The surface this binder covers is built mostly from beta strands, with neighboring loops and a short stretch of helix. Like many protein surfaces, it mixes aromatic, aliphatic, polar and charged side chains. It belongs to an HTH LytTR-type domain-containing protein from Bacteroidota, and the sequence used here may be just one domain of that protein.

Target sequence: MSDNTSLLDKHKQFQKVSIPTQEGFELISISEIMYLEASNSYTTFYLEGKKQLVATKNIGFYEEELQADPFLRIHQSYMVNINKIKRYVKADNGYVILTTGQPIRVSRSKKEELLEFFKLRRSPNKNP

The binder is an antibody Fv, made of the variable domains of a heavy chain (HC) and a light chain (LC).

Starting design: VH: QITLKESGPTLVKPTQTLTLTCTFSGFSDDPYAVKDSWIRQPPGKALEWLASINYVDLKNYNPSLKSRLTVTKDTSKNQVVLTMTNMDPVDTATYYCARTDSLFREYWGQGTLVTVSS VL: DIQMTQSPSSLSTSVGDRVTITCRASQDIGLGHAWYQQKPGKAPKLLIYDADDLASGVASRFSGSGSGTDFTFTISSLQPEDVATYFCQQYYNPAYTFGQGTKLEIK

Modelled complex:
Amino acid sequence: MSDNTSLLDKHKQFQKVSIPTQEGFELISISEIMYLEASNSYTTFYLEGKKQLVATKNIGFYEEELQADPFLRIHQSYMVNINKIKRYVKADNGYVILTTGQPIRVSRSKKEELLEFFKLRRSPNKNP
Amino acid sequence: QITLKESGPTLVKPTQTLTLTCTFSGFSDDPYAVKDSWIRQPPGKALEWLASINYVDLKNYNPSLKSRLTVTKDTSKNQVVLTMTNMDPVDTATYYCARTDSLFREYWGQGTLVTVSS
Amino acid sequence: DIQMTQSPSSLSTSVGDRVTITCRASQDIGLGHAWYQQKPGKAPKLLIYDADDLASGVASRFSGSGSGTDFTFTISSLQPEDVATYFCQQYYNPAYTFGQGTKLEIK
Repeated sequence: MSDNTSLLDKHKQFQKVSIPTQEGFELISISEIMYLEASNSYTTFYLEGKKQLVATKNIGFYEEELQADPFLRIHQSYMVNINKIKRYVKADNGYVILTTGQPIRVSRSKKEELLEFFKLRRSPNKNP
Repeated sequence: QITLKESGPTLVKPTQTLTLTCTFSGFSDDPYAVKDSWIRQPPGKALEWLASINYVDLKNYNPSLKSRLTVTKDTSKNQVVLTMTNMDPVDTATYYCARTDSLFREYWGQGTLVTVSS
Repeated sequence: DIQMTQSPSSLSTSVGDRVTITCRASQDIGLGHAWYQQKPGKAPKLLIYDADDLASGVASRFSGSGSGTDFTFTISSLQPEDVATYFCQQYYNPAYTFGQGTKLEIK
């Protein structure tokens, strides 16, 4: 690896979070998380490999619990891992496309914050 | 423009299992389909959401009907299938399938009336 | 389940008039609210999503507003083709419940 990521940054990517479920809890690496969706009082974690996990806490809890880097609340129903965004599309009220191809709506009030956050994290030739 | 068409029996006897198939046509293969849903409407009454399935095969069911419902999809056939067990006359309704596409447009089938009677 | 209550249940008015339909959710649903139009014998059509965003291809005379528990749908100038039943919907929580509908007719 030509080192485009510091050892501290790699440590952060292997960091795990404990997600309470109805059966107990799950330990999930931050790098596995694609995005979160609000679902009633619960939150659905969408993971790599088309896997999902239903957490027993609401999305507001995870907005506080998960670090803003790399997660961002982009819609009342969605919180995304910024490192999983492939591109942003301006048309049709604004949305992102994830590396999996999934489109996720961006609320009007969150567009500026998302674009600024995306610009600040961008490195030459690392954002496809 | 994509089209959706519901198919299956139009008359079902009480206690039987209903299987409805939604077939999608007139669209390019779009792996970004956000959600496919089944909705029903009893004559003269409100719409009732039944189930949904998204592109990563995450399924959601109406909690009051969850024990009776199964939704699956077969992307090779461009189909989404709803199964509803133990049909009763109160389940008589027009059944719709719907899709939200990758541009967040929503498309509905024409609906199929399913009558449940002896 | 979140109850969605529309008012009025039916409405008769004239071409060119402003139409207002209200929808109340039994609990706070934020902006997870939509409006649908359904003409007789046809499937519903999405008009407004996220409370106030106009769906693609929908005429600008349609609008929505509100947040939390109280939502409003407006047709700024009624056209003959707007005769339909209008439904509100919440998609904050499954089941994604619909209102009972408002039947709109022209005098």

All structures and outcomes here are computed predictions, and none has been checked by measurement. Numbering runs sequentially along each chain and follows no standard antibody scheme. Binder residues are labeled HC or LC, and unlabeled residues belong to the target. Each round alters the running best and is compared with it.

## Round 1: HC Leu58Lys

HC Leu58Lys, in CDR-H2, is predicted to be deleterious. It trades a branched hydrophobic side chain for a long, positively charged one. Neither the starting design nor this variant can be placed reliably on the target, so there are no contacts to explain the result. The starting design remains the running best.

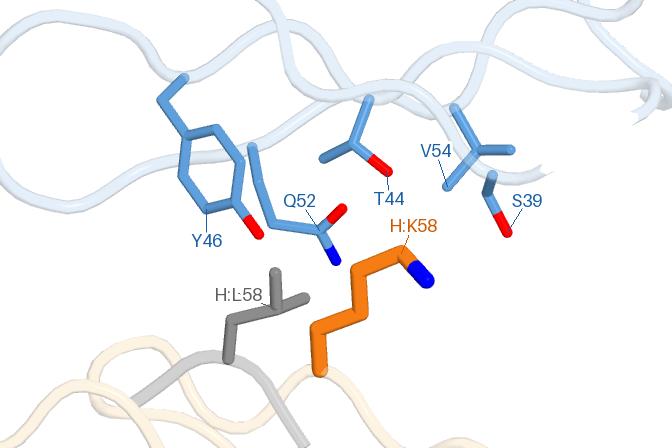
HC Leu58Lys, with the old side chain in gray, the new one in orange, and target Ser39, Thr44, Tyr46, Gln52 and Val54 in blue. Each close-up shows one of several predicted models, with close polar atoms joined by dashes; the text follows the consensus of the predictions, so the two can differ.

## Round 2: LC Asp53Glu/Pro94Asp

With LC Asp53Glu/Pro94Asp, computed binding goes up, and the antibody now has a credible position on the target. In CDR-L2, LC Glu53 forms a salt bridge with target Arg108. In CDR-L3, LC Asp94 hydrogen-bonds to target Ser39.

Glutamate carries the same charge as aspartate one carbon farther out, which may help it reach the arginine. Replacing proline frees the backbone and adds a hydrogen-bond acceptor. Either change could account for the gain, and both are carried forward.

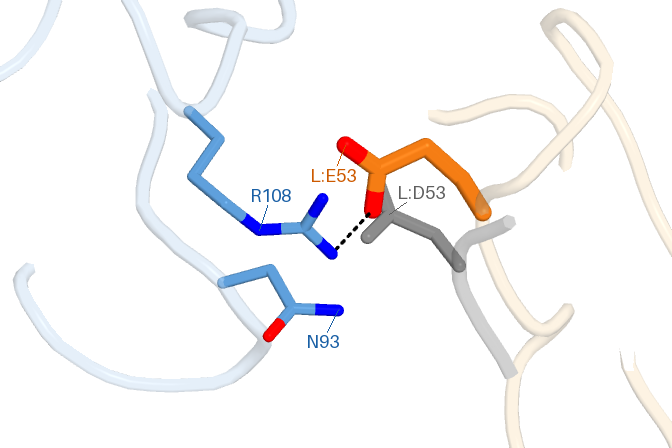
LC Asp53Glu beside target Asn93 and Arg108.

## Round 3: HC Tyr32Leu

The calculation strongly disfavors HC Tyr32Leu. In the running best, this CDR-H1 tyrosine rests against target Lys50, Thr100 and Gln102, whereas the leucine variant has no well-defined binding mode. A flat ring with a polar tip suits neighbors that combine carbon chains with polar ends, and leucine probably cannot match that shape and chemistry. The tyrosine stays.

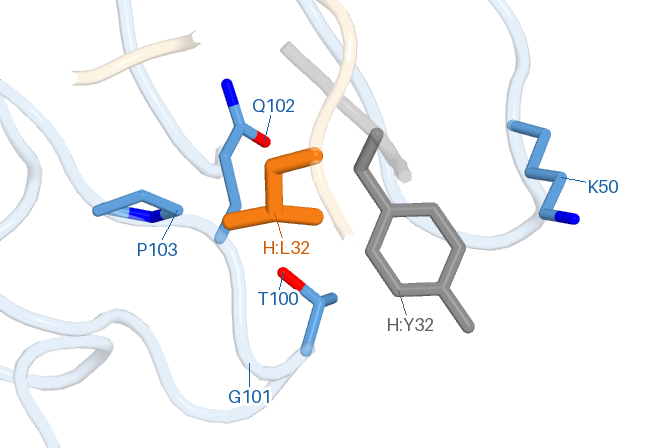
HC Tyr32Leu overlaid on the earlier pose, with target Lys50, Thr100, Gly101, Gln102 and Pro103.

## Round 4: HC Phe104Met/LC Leu31Glu

Together, HC Phe104Met/LC Leu31Glu are predicted to destabilize the complex severely. Beforehand, HC Phe104 in CDR-H3 leans on target His75, while LC Leu31 in CDR-L1 lies against target Gln76 and hydrogen-bonds to it through its own backbone. Afterward, the antibody's placement is uncertain.

One substitution removes an aromatic ring, and the other puts a charge at a packing position. This round cannot separate their effects, and the pair is dropped.

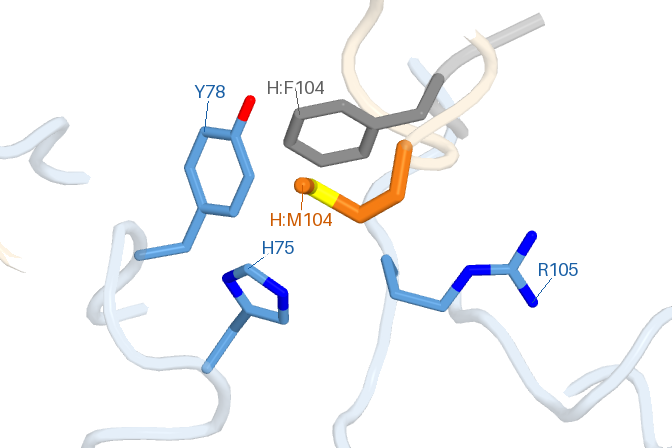
HC Phe104Met near target His75, Tyr78 and Arg105.

## Round 5: HC Tyr55Val

Computed binding falls sharply with HC Tyr55Val. This CDR-H2 tyrosine nestles against target Tyr46 and hydrogen-bonds to target Gln102. Valine is much shorter and its side chain cannot hydrogen-bond, so it probably fills neither role. The variant finds no convincing orientation on the target, and the running best is unchanged.

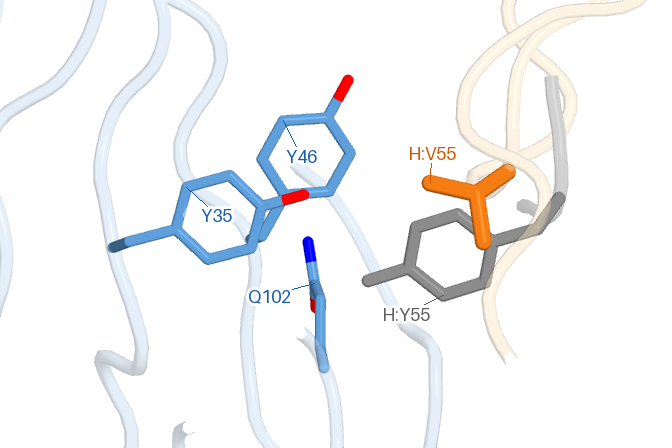
HC Tyr55Val superimposed on the earlier pose, with target Tyr35, Tyr46 and Gln102.

## Round 6: HC Ser102Phe

HC Ser102Phe is predicted to be highly deleterious. The CDR-H3 serine sits close against target Tyr78 and Ile104 and hydrogen-bonds to the backbone of target Pro103. Its own backbone also pairs with that of target Arg105.

Backbone pairing requires the chains to approach closely, which likely leaves little room for a phenyl ring. Phenylalanine also lacks the serine hydroxyl. The variant cannot be positioned with confidence, so serine is kept.

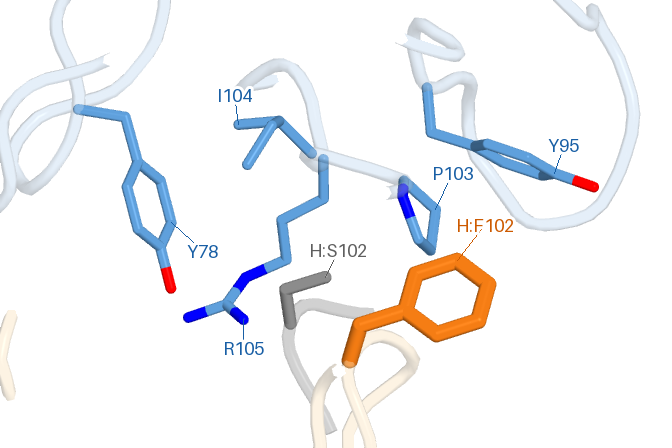
HC Ser102Phe among target Tyr78, Tyr95, Pro103, Ile104 and Arg105.

## Round 7: LC Gly32Leu

LC Gly32Leu is predicted to stabilize the complex. Glycine at this CDR-L1 position only grazes target Gln76, while leucine supplies a side chain that settles against it, plausibly filling unused space.

The antibody also shifts. HC Phe104 picks up packing with target Tyr95, Pro103 and Ile104. Meanwhile, HC Asp30 loses touch with Pro103, and HC Ser102 gives up its hydrogen bond to the Pro103 backbone and its contact with Ile104. The gain may therefore reflect the wider rearrangement as well as the local fit. This variant becomes the running best.

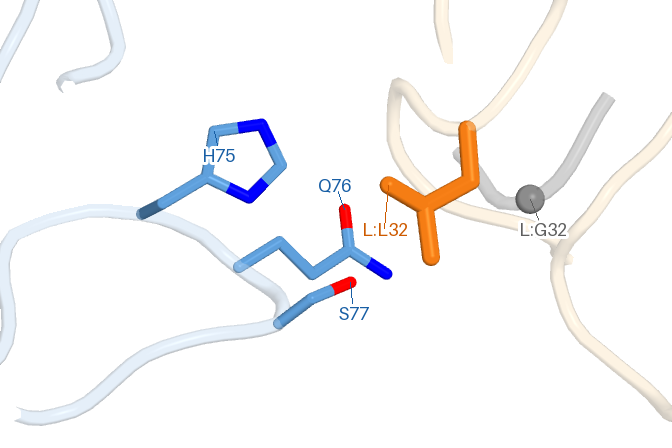
LC Gly32Leu next to target His75, Gln76 and Ser77.

## Round 8: HC Phe104Met

On its own, HC Phe104Met is favored by the calculation. The phenylalanine touches target Tyr95, Pro103, Ile104 and Arg105, and its backbone hydrogen-bonds to Arg105. Methionine keeps only the packing with Arg105, so the local contacts do not explain the gain.

Elsewhere, HC Asp30 gains a salt bridge with target Lys50, and HC Leu58 comes to rest on target Thr44 and Val54. In exchange, HC Tyr32 loses its hydrogen bond to the Thr100 backbone and its contact with Gly101, and HC Tyr55 stops packing against Gln102. Flexible methionine may let the heavy chain seat itself better overall, and it is carried forward.

This casts suspicion on LC Leu31Glu in round 4, although the intervening change at LC position 32 prevents a clean comparison.

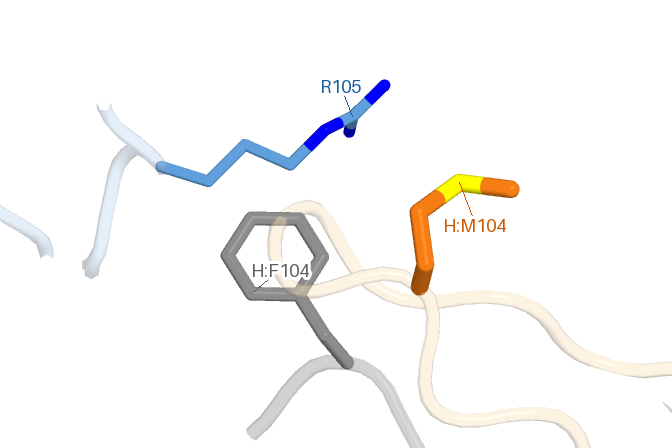
HC Phe104Met beside target Arg105, with the previous binder overlaid on the new pose.

## Round 9: HC Ser102Asp/Arg105Asp

The CDR-H3 pair HC Ser102Asp/Arg105Asp sends computed binding far down. In the running best, HC Ser102 again hydrogen-bonds to the backbone of target Pro103, and its own backbone bonds to target Arg105. The antibody's HC Arg105 has no persistent partner on the target.

With both aspartates, no dependable pose emerges. A carboxylate would be a poor replacement for a hydroxyl facing a backbone carbonyl, but reversing the charge at HC position 105 could also disturb the loop. The cause is unresolved, and neither substitution is kept.

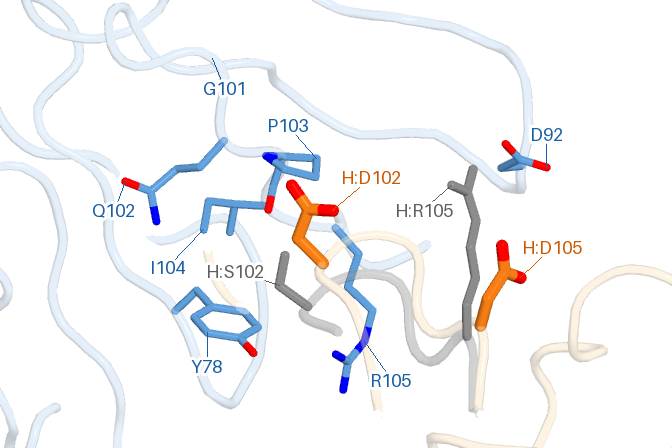
HC Ser102Asp/Arg105Asp overlaid on the earlier pose, with target residues including Tyr78, Asp92, Pro103 and Arg105.

## Round 10: HC Tyr55Trp

HC Tyr55Trp is heavily disfavored by the calculation. The tyrosine now hydrogen-bonds to target Tyr35 and Gln102 while lying against Tyr46. In the variant, the antibody adopts a different pose, and tryptophan meets target Tyr95, Pro103, Ile104 and Arg105 instead.

Since both the smaller valine and the larger tryptophan fare badly, this site appears to need tyrosine's particular combination of ring size and hydroxyl. The running best retains it.

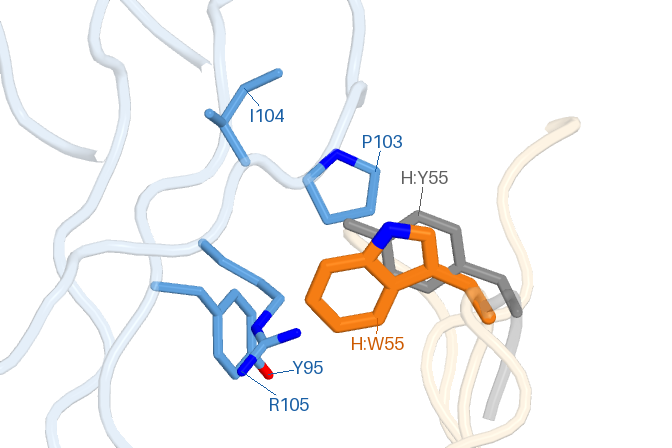
HC Tyr55Trp with target Tyr95, Pro103, Ile104 and Arg105, the previous binder superimposed on the new pose.

## Round 11: HC Leu58Ala

Computed binding goes down with HC Leu58Ala. Leucine covers target Thr44 and Val54, whose methyl groups offer a small hydrophobic patch, while alanine makes no lasting contact. It is presumably too short to reach. The charged lysine of round 1 would also be a poor match for this patch, though it was tried in a design with no clear pose. Leucine stays.

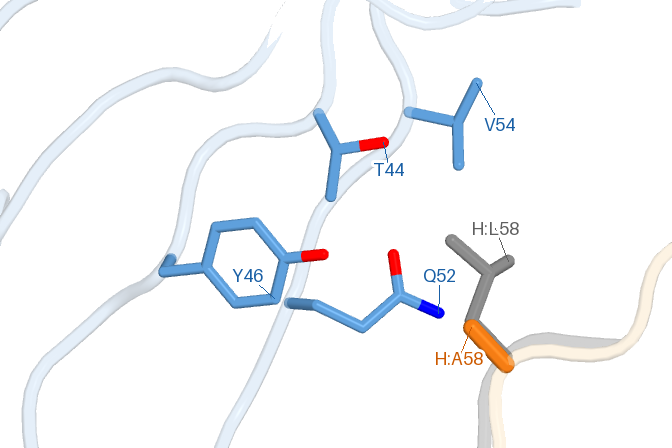
HC Leu58Ala near target Thr44, Tyr46, Gln52 and Val54.

## Round 12: LC Glu53Asp

The reversion LC Glu53Asp is predicted to destabilize the complex greatly. Glutamate packs against target Asn93, hydrogen-bonds to it and forms the salt bridge with target Arg108. Aspartate retains only the packing. The antibody shifts too, breaking the HC Asp30 salt bridge with Lys50, the HC Leu58 contact with Val54 and the HC Ser102 backbone hydrogen bond to target Arg105.

Because the charge is unchanged, reach is the likely difference. This isolates one substitution from round 2 and supports its value in the current design, so glutamate is kept.

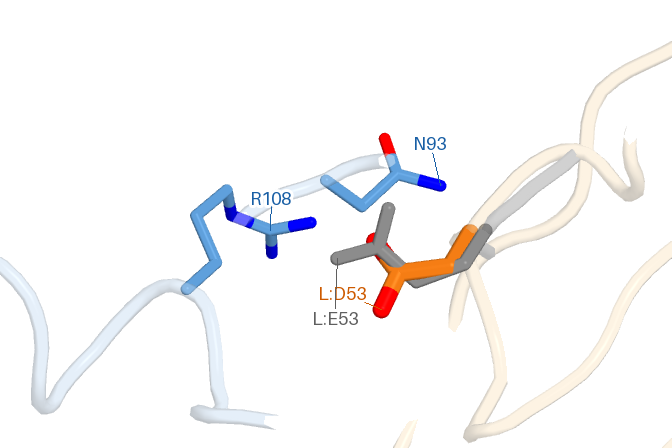
LC Glu53Asp with target Asn93 and Arg108.

## Round 13: HC Leu58Tyr/Arg105Asn

HC Leu58Tyr/Arg105Asn is predicted to be strongly deleterious. It replaces the leucine that covers target Thr44 and Val54, along with an arginine that has no stable target contact, and leaves the binding mode undefined. Tyrosine may be too bulky for the patch, or HC Arg105 may support CDR-H3 indirectly. Neither change is isolated, and both are discarded.

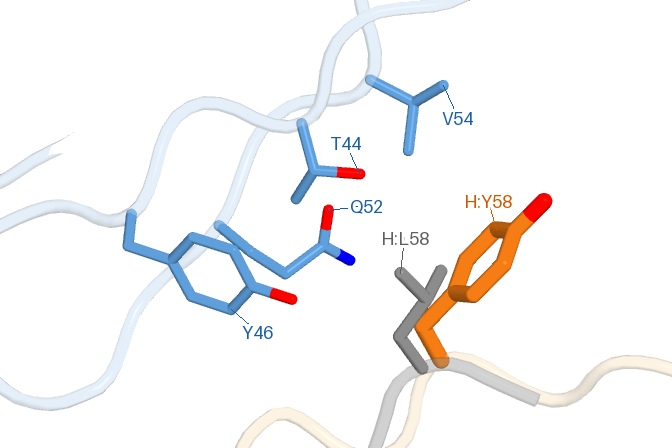
HC Leu58Tyr overlaid on the earlier pose, with target Thr44, Tyr46, Gln52 and Val54.

## Round 14: LC Asp52Pro

With LC Asp52Pro, computed binding drops steeply. This CDR-L2 aspartate joins LC Glu53 in pairing with target Arg108, and the proline variant cannot be placed reliably. Proline removes the negative charge and constrains the backbone, so it may both break the salt bridge and misalign the neighboring glutamate. The aspartate remains.

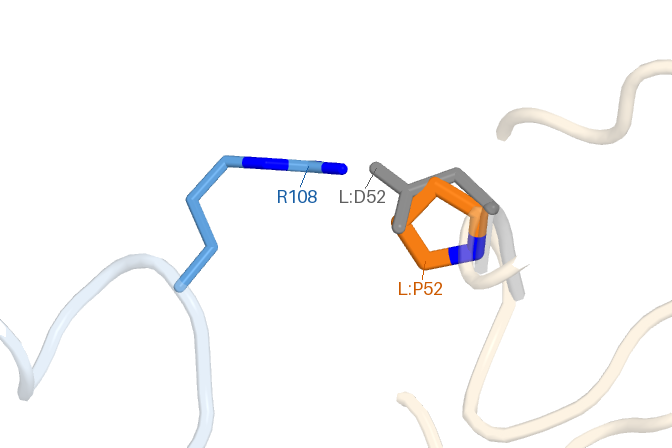
LC Asp52Pro superimposed on the earlier pose, beside target Arg108.

## Round 15: HC Tyr32Phe

The calculation disfavors HC Tyr32Phe by a wide margin. Tyrosine lies against target Lys50, Thr100 and Gln102, whereas phenylalanine, in a shifted pose, meets Gly101, Gln102 and Pro103. HC Asp30 loses its salt bridge with Lys50, HC Leu58 leaves Val54, and HC Ser102 no longer bonds to the Pro103 backbone.

Only a hydroxyl has been removed, and it has no evident hydrogen bond to the target in the running best. Still, leucine and phenylalanine both lack it, suggesting that the polar tip helps position this residue. Tyrosine is retained.

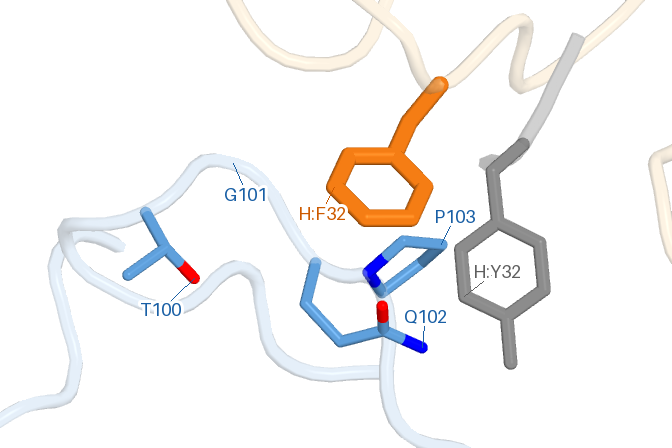
HC Tyr32Phe with target Thr100, Gly101, Gln102 and Pro103, the previous binder overlaid on the new pose.

## Round 16: LC Leu32Tyr

LC Leu32Tyr is predicted to destabilize the complex substantially. Leucine fits against target Gln76, but with tyrosine the antibody has no trustworthy placement. Taken with round 7, this suggests a size window in which glycine offers too little and tyrosine too much. Leucine stays.

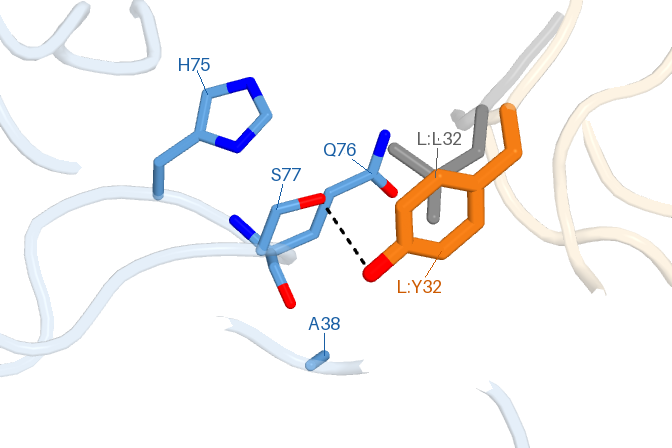
LC Leu32Tyr near target Ala38, His75, Gln76 and Ser77.

## The overall best design

The best design is the one from round 8, carrying HC Phe104Met and LC Gly32Leu/Asp53Glu/Pro94Asp. Its computed binding is far better than that of the starting design, although confidence in the modelled interface is only moderate.

Final design: VH: QITLKESGPTLVKPTQTLTLTCTFSGFSDDPYAVKDSWIRQPPGKALEWLASINYVDLKNYNPSLKSRLTVTKDTSKNQVVLTMTNMDPVDTATYYCARTDSLMREYWGQGTLVTVSS VL: DIQMTQSPSSLSTSVGDRVTITCRASQDIGLLHAWYQQKPGKAPKLLIYDADELASGVASRFSGSGSGTDFTFTISSLQPEDVATYFCQQYYNDAYTFGQGTKLEIK

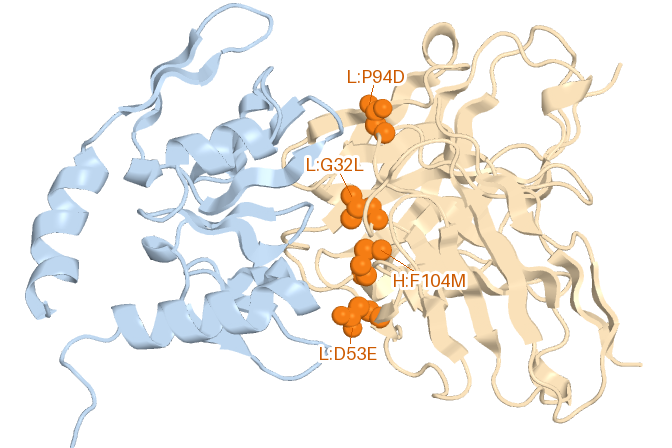
The whole final complex, with the target in pale blue, the binder in pale orange, and side chains that differ from the start as orange spheres.

## What this target wants from a binder

The predictions favor an acidic CDR-L2 facing the target's arginines. LC Asp52 and Glu53 pair with Arg108, with glutamate's extra length preferred at LC position 53, while the untested LC Asp50 pairs with target Arg105. In CDR-L1, a medium-sized hydrophobic side chain, LC Leu32, suits target Gln76.

On the heavy chain, the calculation prefers tyrosine at position 32, against target Lys50, Thr100 and Gln102, and at position 55, among target Tyr35, Tyr46 and Gln102. It also favors aliphatic HC Leu58 over Thr44 and Val54, small polar HC Ser102 beside the target backbone, and flexible HC Met104 against target Arg105.

The predictions argue against bulky rings at HC position 102 or LC position 32, a shortened or charged side chain at HC position 58, and proline at LC position 52. They also discourage seemingly conservative swaps at HC Tyr32, HC Tyr55 and LC Glu53, where a small chemical difference is enough to move the whole modelled antibody.